User: The target is a DUF4440 domain-containing protein from Burkholderiaceae.

Target sequence: MNEADVQQEVIRLEQARCRALIEADIGSLEKLVSDDVVHVHANGKTDDKAAYLSMVEKQIRFLEASRQELDVRVYGDAAIATGRLDQVIELKQTAQRINMHVMTTQVWVKRDAIWQQVSQSQCQIGGFDLDTQLVGNPRH

Starting nanobody, numbered sequentially like the target: QVQLVESGGGLVRTGGSLRLSCAASGSVSRDDITKWYRQAPGLQREWIATILGDRYPFYASSVEGRFTGSRENEETVYLYLNNLEPEDTAVYYCEVISDRTNRSYWGQGTQVTVSS

Backbone model:
């Protein structure tokens, strides 16, 4: 594949990851992320693959996940994808809904002719929108 | 049953920093959800952060980039308040939602006062 073909393939795979989040399709996520994946959160904590899949299965429902722009830079069998990700999530336990606007950087690696995500980091863009969130009222 | 105590509030100057603690005792888990709120006198309580388990932080736009939440262990979640401004003056509360029971527990609050 030439560089442009790799760029389009990585974009297609990230769109598939977003779709799999919305559908809670654990089987597709297992194929898209590598066994050695690391997701880094804004507080410096990390998820491995098992924690990532468990989050999708048990903790967070993704109502929307969309890419507006994704800049893909190709370095041989590695690709770095940077761009905005907009998500609407619902915390399954509390029904709290959060509109998320983040900038992400991802690393994708080709192994045995298969591209998988090996890393993702994200940071908030200006905070999260609360228009669908339920706010508790303490009685303490 | 869960009991919560917020601590770490105090008086600081504009630009200063504090670390708030939400200390939970009883039947606690690393998978519990911790939410942070603040309330200035005469205003409605404002959601400012949610920490889902130990690694999924979510921040309101009013505090994004300045506040960071993280779980230390099953009992304790910290909220780091940086670059504080007078409008951050409020009583800060944590709410814990038990992963096991879905019950919500609240602390008594800790006062943060930011002077110019």
């Amino acid at each position: 594949m030439n560089e442009a073909d790799v760029q389009q393939e990585v974009i297609r795979l990230e769109q598939a990851r977003c779709r799999a989040l919305i559908e809670a399709d654990i089987g597709s996520l297992e194929k898209l992320v590598s066994d050695d994946v690391v997701h880094v959160h804004a507080n410096g904590k990390t998820d491995d693959k098992a924690a990532y899949l468990s989050m999708v299965e048990k903790q967070i429902r993704f109502l929307e996940a969309s890419r507006q722009e994704l800049d893909v830079r190709v370095y041989g069998d590695a690709a770095i994808a940077t761009g905005r990700l907009d998500q609407v999530i619902e915390l399954k336990q509390t029904a709290q809904r959060i509109n998320m606007h983040v900038m992400t950087t991802q690393v994708w690696v080709k192994r045995d002719a298969i591209w998988q995500q090996v890393s993702q980091s994200q940071c908030q863009i200006g905070g999260f929108d609360l228009d669908t969130q339920l706010v508790g009222n303490p009685r303490h | 049953q869960v009991q919560l105590v917020e601590s770490g509030g105090g008086l600081v100057r504009t630009g200063g920093s504090l670390r708030l603690s939400c200390a939970a005792s009883g039947s606690v888990s690393r998978d519990d959800i911790t939410k942070w709120y603040r309330q200035a006198p005469g205003l409605q309580r404002e959601w400012i952060a949610t920490i889902l388990g130990d690694r999924y932080p979510f921040y309101a736009s009013s505090v994004e980039g300045r506040f960071t939440g993280s779980r230390e262990n099953e009992e304790t979640v910290y909220l780091y308040l940086n670059n504080l401004e007078p409008e951050d003056t409020a009583v800060y509360y944590c709410e814990v939602i038990s992963d096991r029971t879905n019950r919500s527990y609240w602390g008594q609050g800790t006062q943060v006062t930011v002077s110019s």

Reply: All structures and binding outcomes here are computed predictions rather than measurements.

User: What does the nanobody substitution Ser98Thr do in the first round?

Reply: Predicted affinity is essentially unchanged, so the starting design remains the incumbent. This CDR3 residue hydrogen-bonds to target Gln93 through its backbone, which serine and threonine can both do.

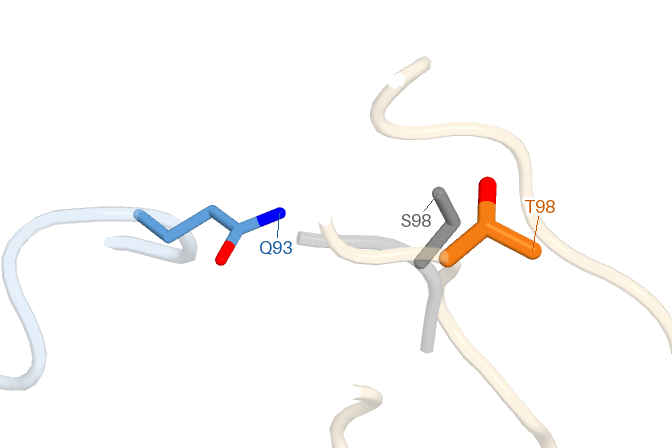
Ser98Thr beside target Gln93, with the old side chain gray, the new one orange and target residues blue. Each close-up shows one of several predicted models, with close polar atoms joined by dashes; the description keeps to bonds found in a majority of the models.

User: What about Phe58Leu, in CDR2?

Reply: It ranks lower and is dropped. Phe58 nestles among target Ile89, Leu91, Ile98, Met100 and Phe128, whereas the leucine variant cannot be placed reliably. Leucine is also hydrophobic, but probably too small to fill this patch as the ring does.

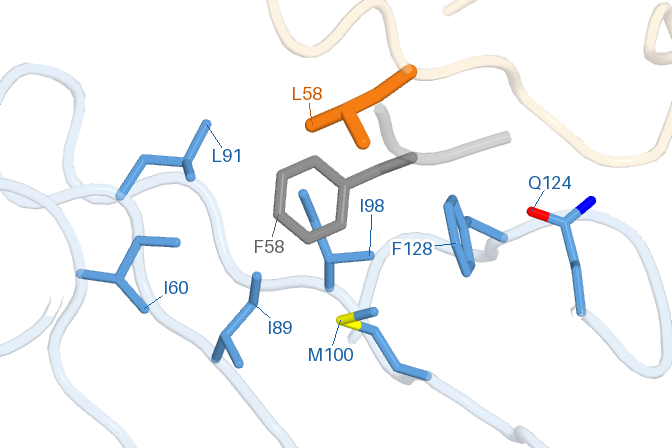
Phe58Leu among target Ile89, Leu91, Ile98, Met100 and Phe128.

User: And Lys35Thr/Ile97Asn?

Reply: The modelled interaction gets much stronger, making this the incumbent. In CDR1, Thr35 keeps lysine's hydrogen bond to target Gln96 with a shorter, uncharged side chain. In CDR3, Asn97 still rests against target Thr94, as isoleucine did, and adds backbone and side-chain hydrogen bonds to Gln93. An amide plausibly suits this polar loop, though the substitutions share the credit.

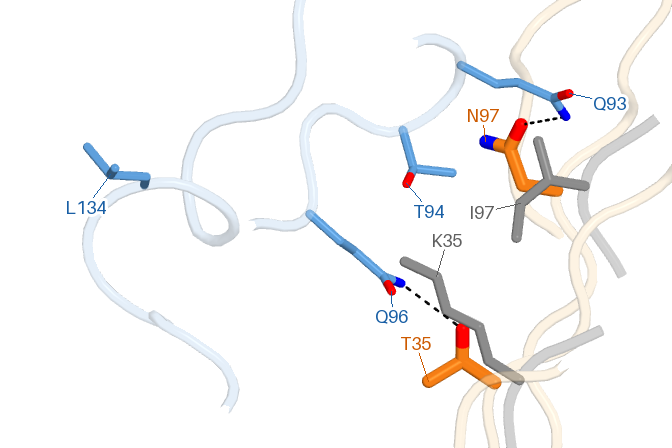
Lys35Thr/Ile97Asn with target Gln93, Thr94 and Gln96.

User: How does Pro57Leu fare on top of that?

Reply: It is superior by the score and is carried forward. Both residues lie against target Asn43, so the contacts do not explain the gain. Removing proline's backbone constraint may help CDR2 seat the neighboring Phe58.

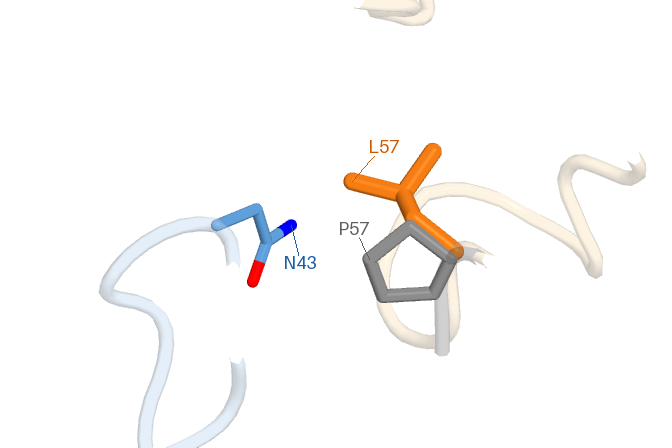
Pro57Leu next to target Asn43.

User: Next is Leu57Pro/Ser98Pro.

Reply: The pair is predicted to impair binding and is not kept. Pro57 still meets target Asn43, but reverses the previous gain. Pro98 retains the backbone bond to target Gln93, while the nanobody's Asn97 side chain and Asn102 lose their bonds to that residue, perhaps because proline reshapes CDR3.

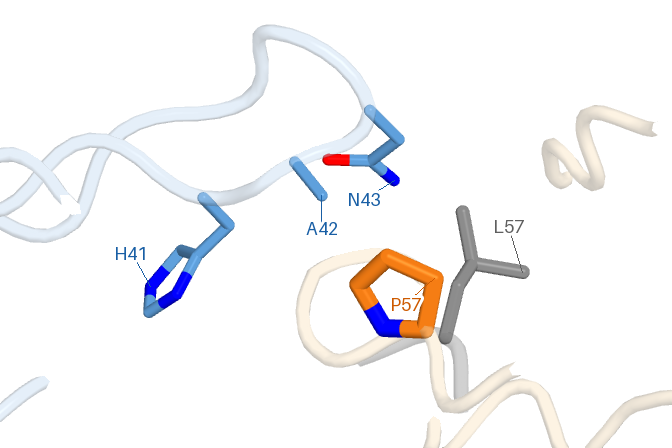
Leu57Pro near target His41, Ala42 and Asn43.

User: What happens with Ile33Arg/Tyr59Phe?

Reply: It ranks far lower, and the incumbent stands. Ile33 in CDR1 lies against target Gln93 and Thr94, while Tyr59 in CDR2 bonds through its backbone to target Gln124 and Phe128. The variant has no dependable docking arrangement. Phenylalanine could make the same backbone bonds, so the long, charged arginine is the likelier cause.

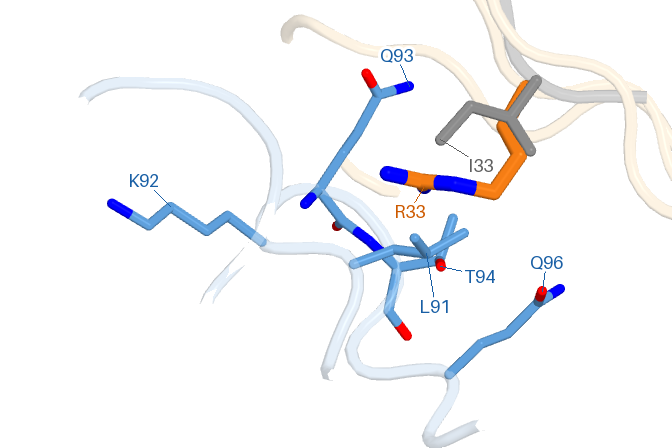
Ile33Arg, overlaid on the incumbent's pose, near target Gln93 and Thr94.

User: And Thr35Leu/Ser98Asp?

Reply: Predicted affinity is lower, so both are discarded. Leucine cannot replace threonine's hydrogen bond and only grazes target Gln96, and the nanobody's Ile33 loses touch with target Thr94. Asp98 preserves the backbone bond to target Gln93. That points toward position 35, although the added charge could also matter.

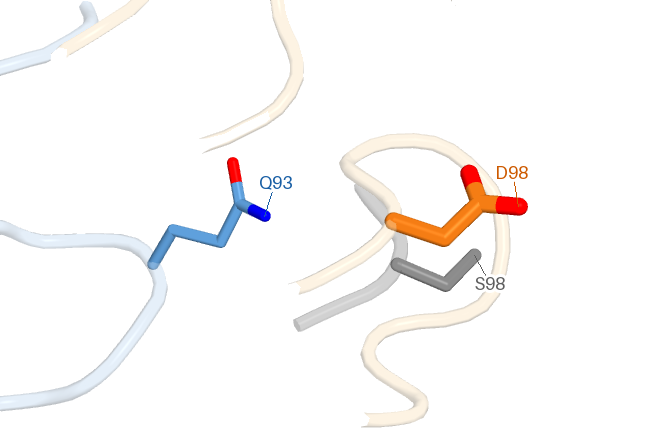
Ser98Asp beside target Gln93.

User: What does Asp99Glu do in CDR3?

Reply: It ranks about level and is not adopted. The longer glutamate leans against target Gln93, which aspartate hardly reaches, but that extra contact brings no evident benefit.

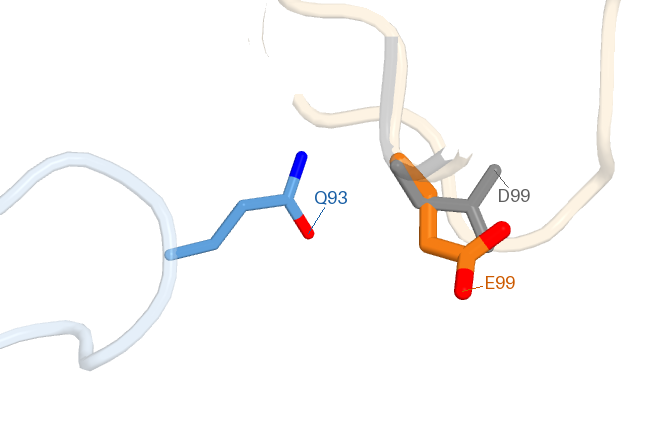
Asp99Glu beside target Gln93.

User: How about Tyr59Trp?

Reply: The modelled interaction gets weaker, leaving the incumbent in place. Tryptophan keeps the backbone pairing with target Phe128 and touches Ala42 and Gln124. However, the hydrogen bond to Gln124 disappears, as does the contact that nanobody Glu64 makes with it. The larger ring may crowd this spot.

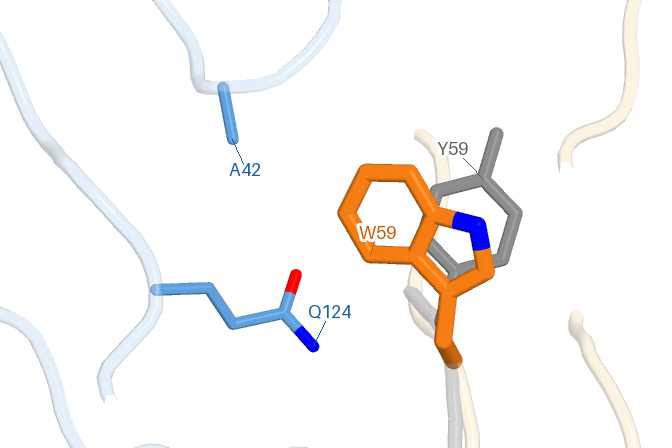
Tyr59Trp with target Ala42 and Gln124.

User: What comes of Tyr59Glu/Ser98Thr/Asp99Glu?

Reply: This combination is predicted to improve binding and becomes the incumbent. Glu59 gives up the bond to target Gln124 but stays paired with the Phe128 backbone, and the nanobody's framework Ser61 gains a hydrogen bond to target Asp129. Thr98 and Glu99 meet target Gln93 as in their separate rounds. Each was neutral then, which suggests Glu59 matters most without proving it. The Gln124 bond appears dispensable.

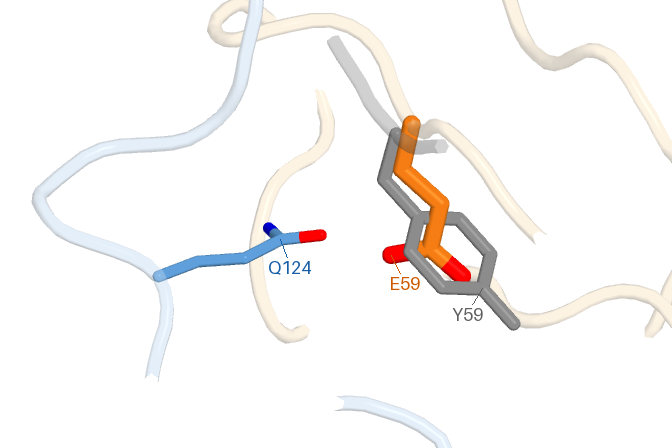
Tyr59Glu beside target Gln124.

User: And Ile33Leu/Glu59Tyr?

Reply: It is inferior by the score and is set aside. Leu33 keeps target Thr94 but trades Gln93 for Leu91. Tyr59 recovers the bond to target Gln124, while nanobody Ser61 loses its bond to target Asp129. This fits a preference for Glu59, though the shift at position 33 may contribute.

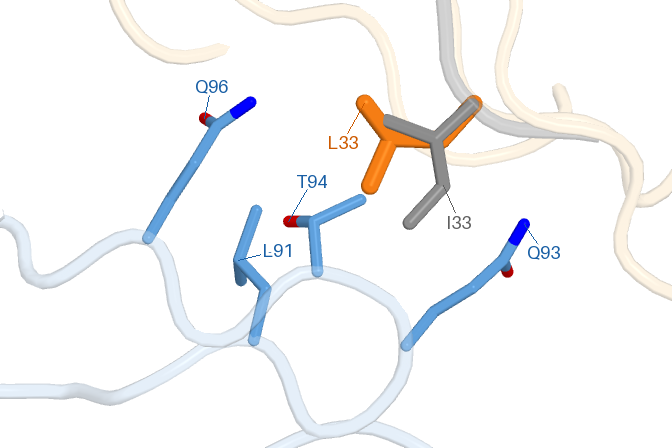
Ile33Leu among target Leu91, Gln93, Thr94 and Gln96.

User: What about Thr35Lys/Leu57Pro?

Reply: Predicted affinity is much lower, and the incumbent holds. Thr35 bonds to target Gln96 and Leu57 touches target Asn43, but with the starting residues restored, no trustworthy complex emerges. Proline is already known to rank below leucine here, and the longer lysine may compound the loss.

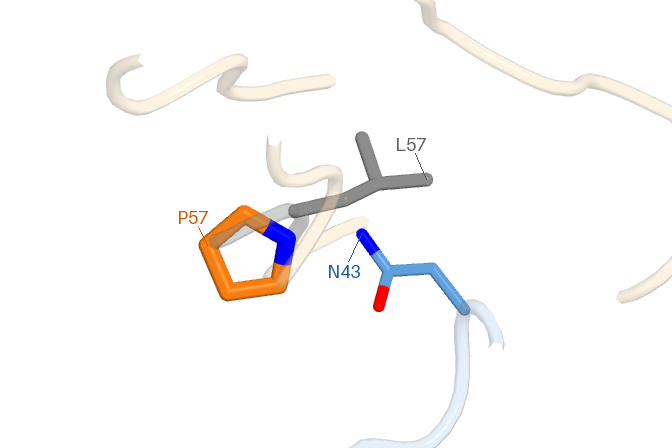
Leu57Pro, overlaid on the incumbent's pose, beside target Asn43.

User: How does Ile33Val compare?

Reply: The modelled interaction is about as strong, so Ile33 stays. Valine maintains the contacts with target Gln93 and Thr94. Both side chains branch at the beta carbon, and isoleucine's extra carbon seems unnecessary.

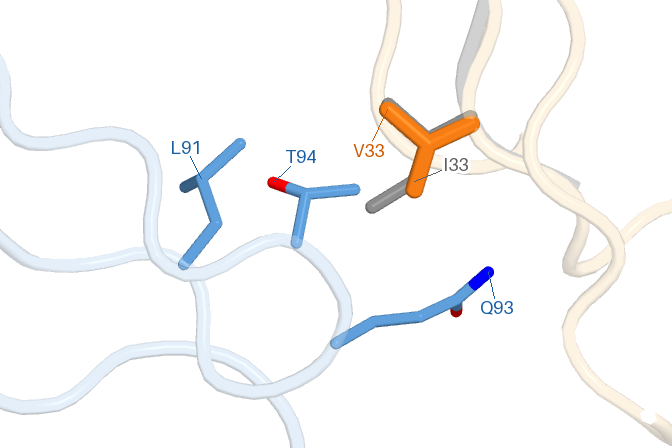
Ile33Val near target Leu91, Gln93 and Thr94.

User: Next comes Arg55Asn/Asn97Tyr.

Reply: The pair is predicted to impair binding severely and is rejected. Arg55 in CDR2 forms a salt bridge with target Asp47 and hydrogen-bonds to target Asn43 and the Thr46 backbone. Neutral Asn55 manages only a hydrogen bond to Asp47 and contact with target Lys45. Tyr97 still touches target Gln93 and Thr94, but asparagine's hydrogen bonds are gone, along with the backbone bond from nanobody Thr98. Polar anchoring erodes in both loops, so either substitution could be responsible.

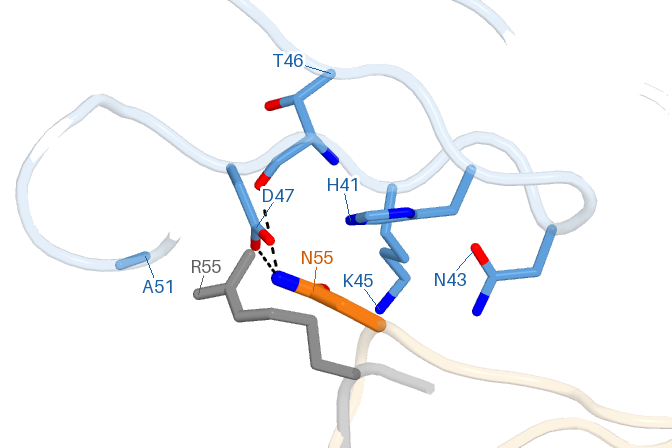
Arg55Asn with target Asn43, Lys45, Thr46 and Asp47.

User: And Thr35Lys/Leu57Pro/Asn97Ile?

Reply: It is far inferior by the score and is not retained. Isoleucine lacks the amide that Asn97 offers target Gln93, and the variant's placement is uncertain. The other substitutions caused a large drop without it, so this round says little about position 97.

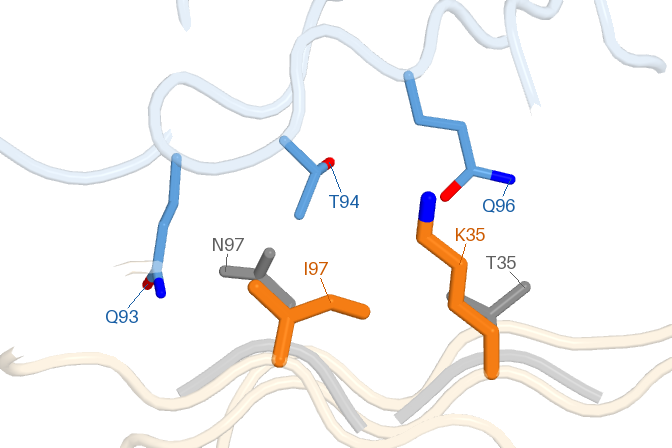
Thr35Lys and Asn97Ile near target Gln93, Thr94 and Gln96.

User: What does Leu57Thr/Phe58Leu give?

Reply: The modelled interaction gets much weaker, and the incumbent is unchanged. Thr57 only brushes target Asn43, which leucine rests against, and Gln124. Leu58 reaches target Ile98 and Phe128 but loses Ile89, Leu91 and Met100. Since Phe58Leu also ranks lower alone, an underfilled hydrophobic patch probably explains part of the drop.

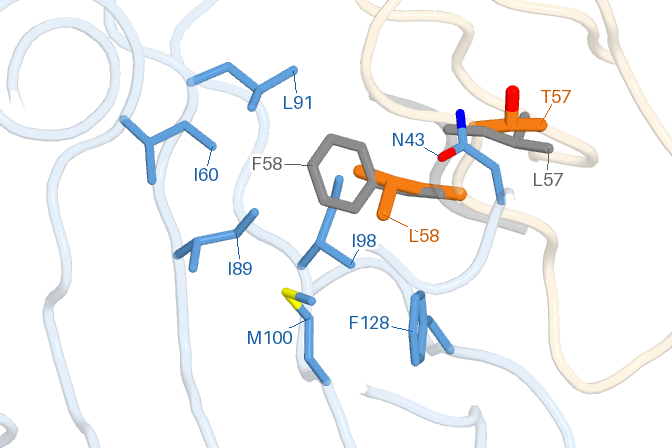
Leu57Thr/Phe58Leu with target Asn43, Ile89, Leu91, Ile98, Met100 and Phe128.

User: How about Asp31Ile/Ile33Arg/Phe58His?

Reply: It ranks far below the incumbent and is dropped. No reliable arrangement is predicted, so causes can only be inferred. Asp31 in CDR1 scarcely contacts target Gln93, leaving little to lose there. Arg33 again replaces a compact side chain beside target Thr94, and His58 offers the hydrophobic patch a smaller, more polar ring.

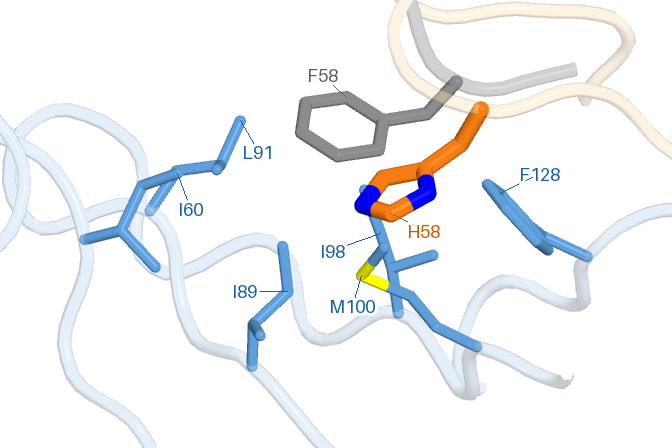
Phe58His, overlaid on the incumbent's pose, among target Ile89, Leu91, Ile98, Met100 and Phe128.

User: And Leu52Tyr/Asn97Leu/Asn102Tyr?

Reply: Predicted affinity falls sharply, so none is kept. In the incumbent, CDR2's Leu52 sits against target Ile60, while CDR3's Asn97 and Asn102 hydrogen-bond to target Gln93. The variant yields no credible binding geometry. Added bulk and the loss of the amides are both plausible causes, but cannot be separated.

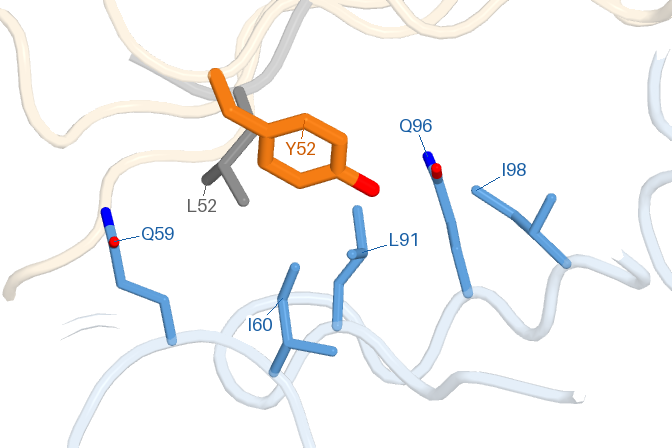
Leu52Tyr, overlaid on the incumbent's pose, near target Gln59, Ile60 and Leu91.

User: Which design is best overall?

Reply: The incumbent from round ten, carrying Lys35Thr/Pro57Leu/Tyr59Glu/Ile97Asn/Ser98Thr/Asp99Glu. It ranks far higher than the start, and its interface is predicted with confidence.

Final sequence: QVQLVESGGGLVRTGGSLRLSCAASGSVSRDDITTWYRQAPGLQREWIATILGDRYLFEASSVEGRFTGSRENEETVYLYLNNLEPEDTAVYYCEVNTERTNRSYWGQGTQVTVSS

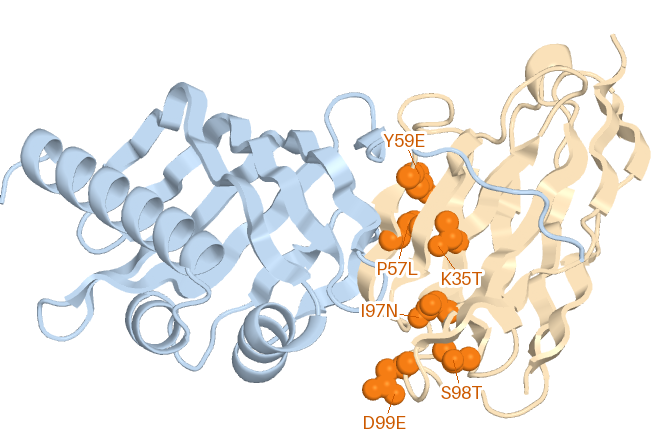
The final complex, with the target pale blue, the nanobody pale orange and side chains differing from the start as orange spheres.

User: What does this target want from a binder?

Reply: The predictions favor a hydrophobic core flanked by polar anchors. Nanobody Phe58 supplies the large, nonpolar ring for target Ile89, Leu91, Ile98, Met100 and Phe128, with Leu52 and Trp47 adding contacts nearby. Leucine is preferred to proline at nanobody position 57.

Against the target's Gln93, Thr94 and Gln96, the favored designs have isoleucine or valine at 33, a small hydrogen-bonding threonine at 35 and asparagines at 97 and 102. Elsewhere they keep positive Arg55 opposite target Asp47, and Glu59 pairs with the target's Phe128 backbone. Several of these preferences rest on combined substitutions. Nanobody positions 98 and 99 tolerate conservative changes.

The predictions argue against a smaller residue at 58, proline at 57 and tryptophan at 59. More tentatively, they disfavor arginine at 33, lysine or leucine at 35, losing the charge at 55, and replacing the CDR3 asparagines with bulky or nonpolar side chains.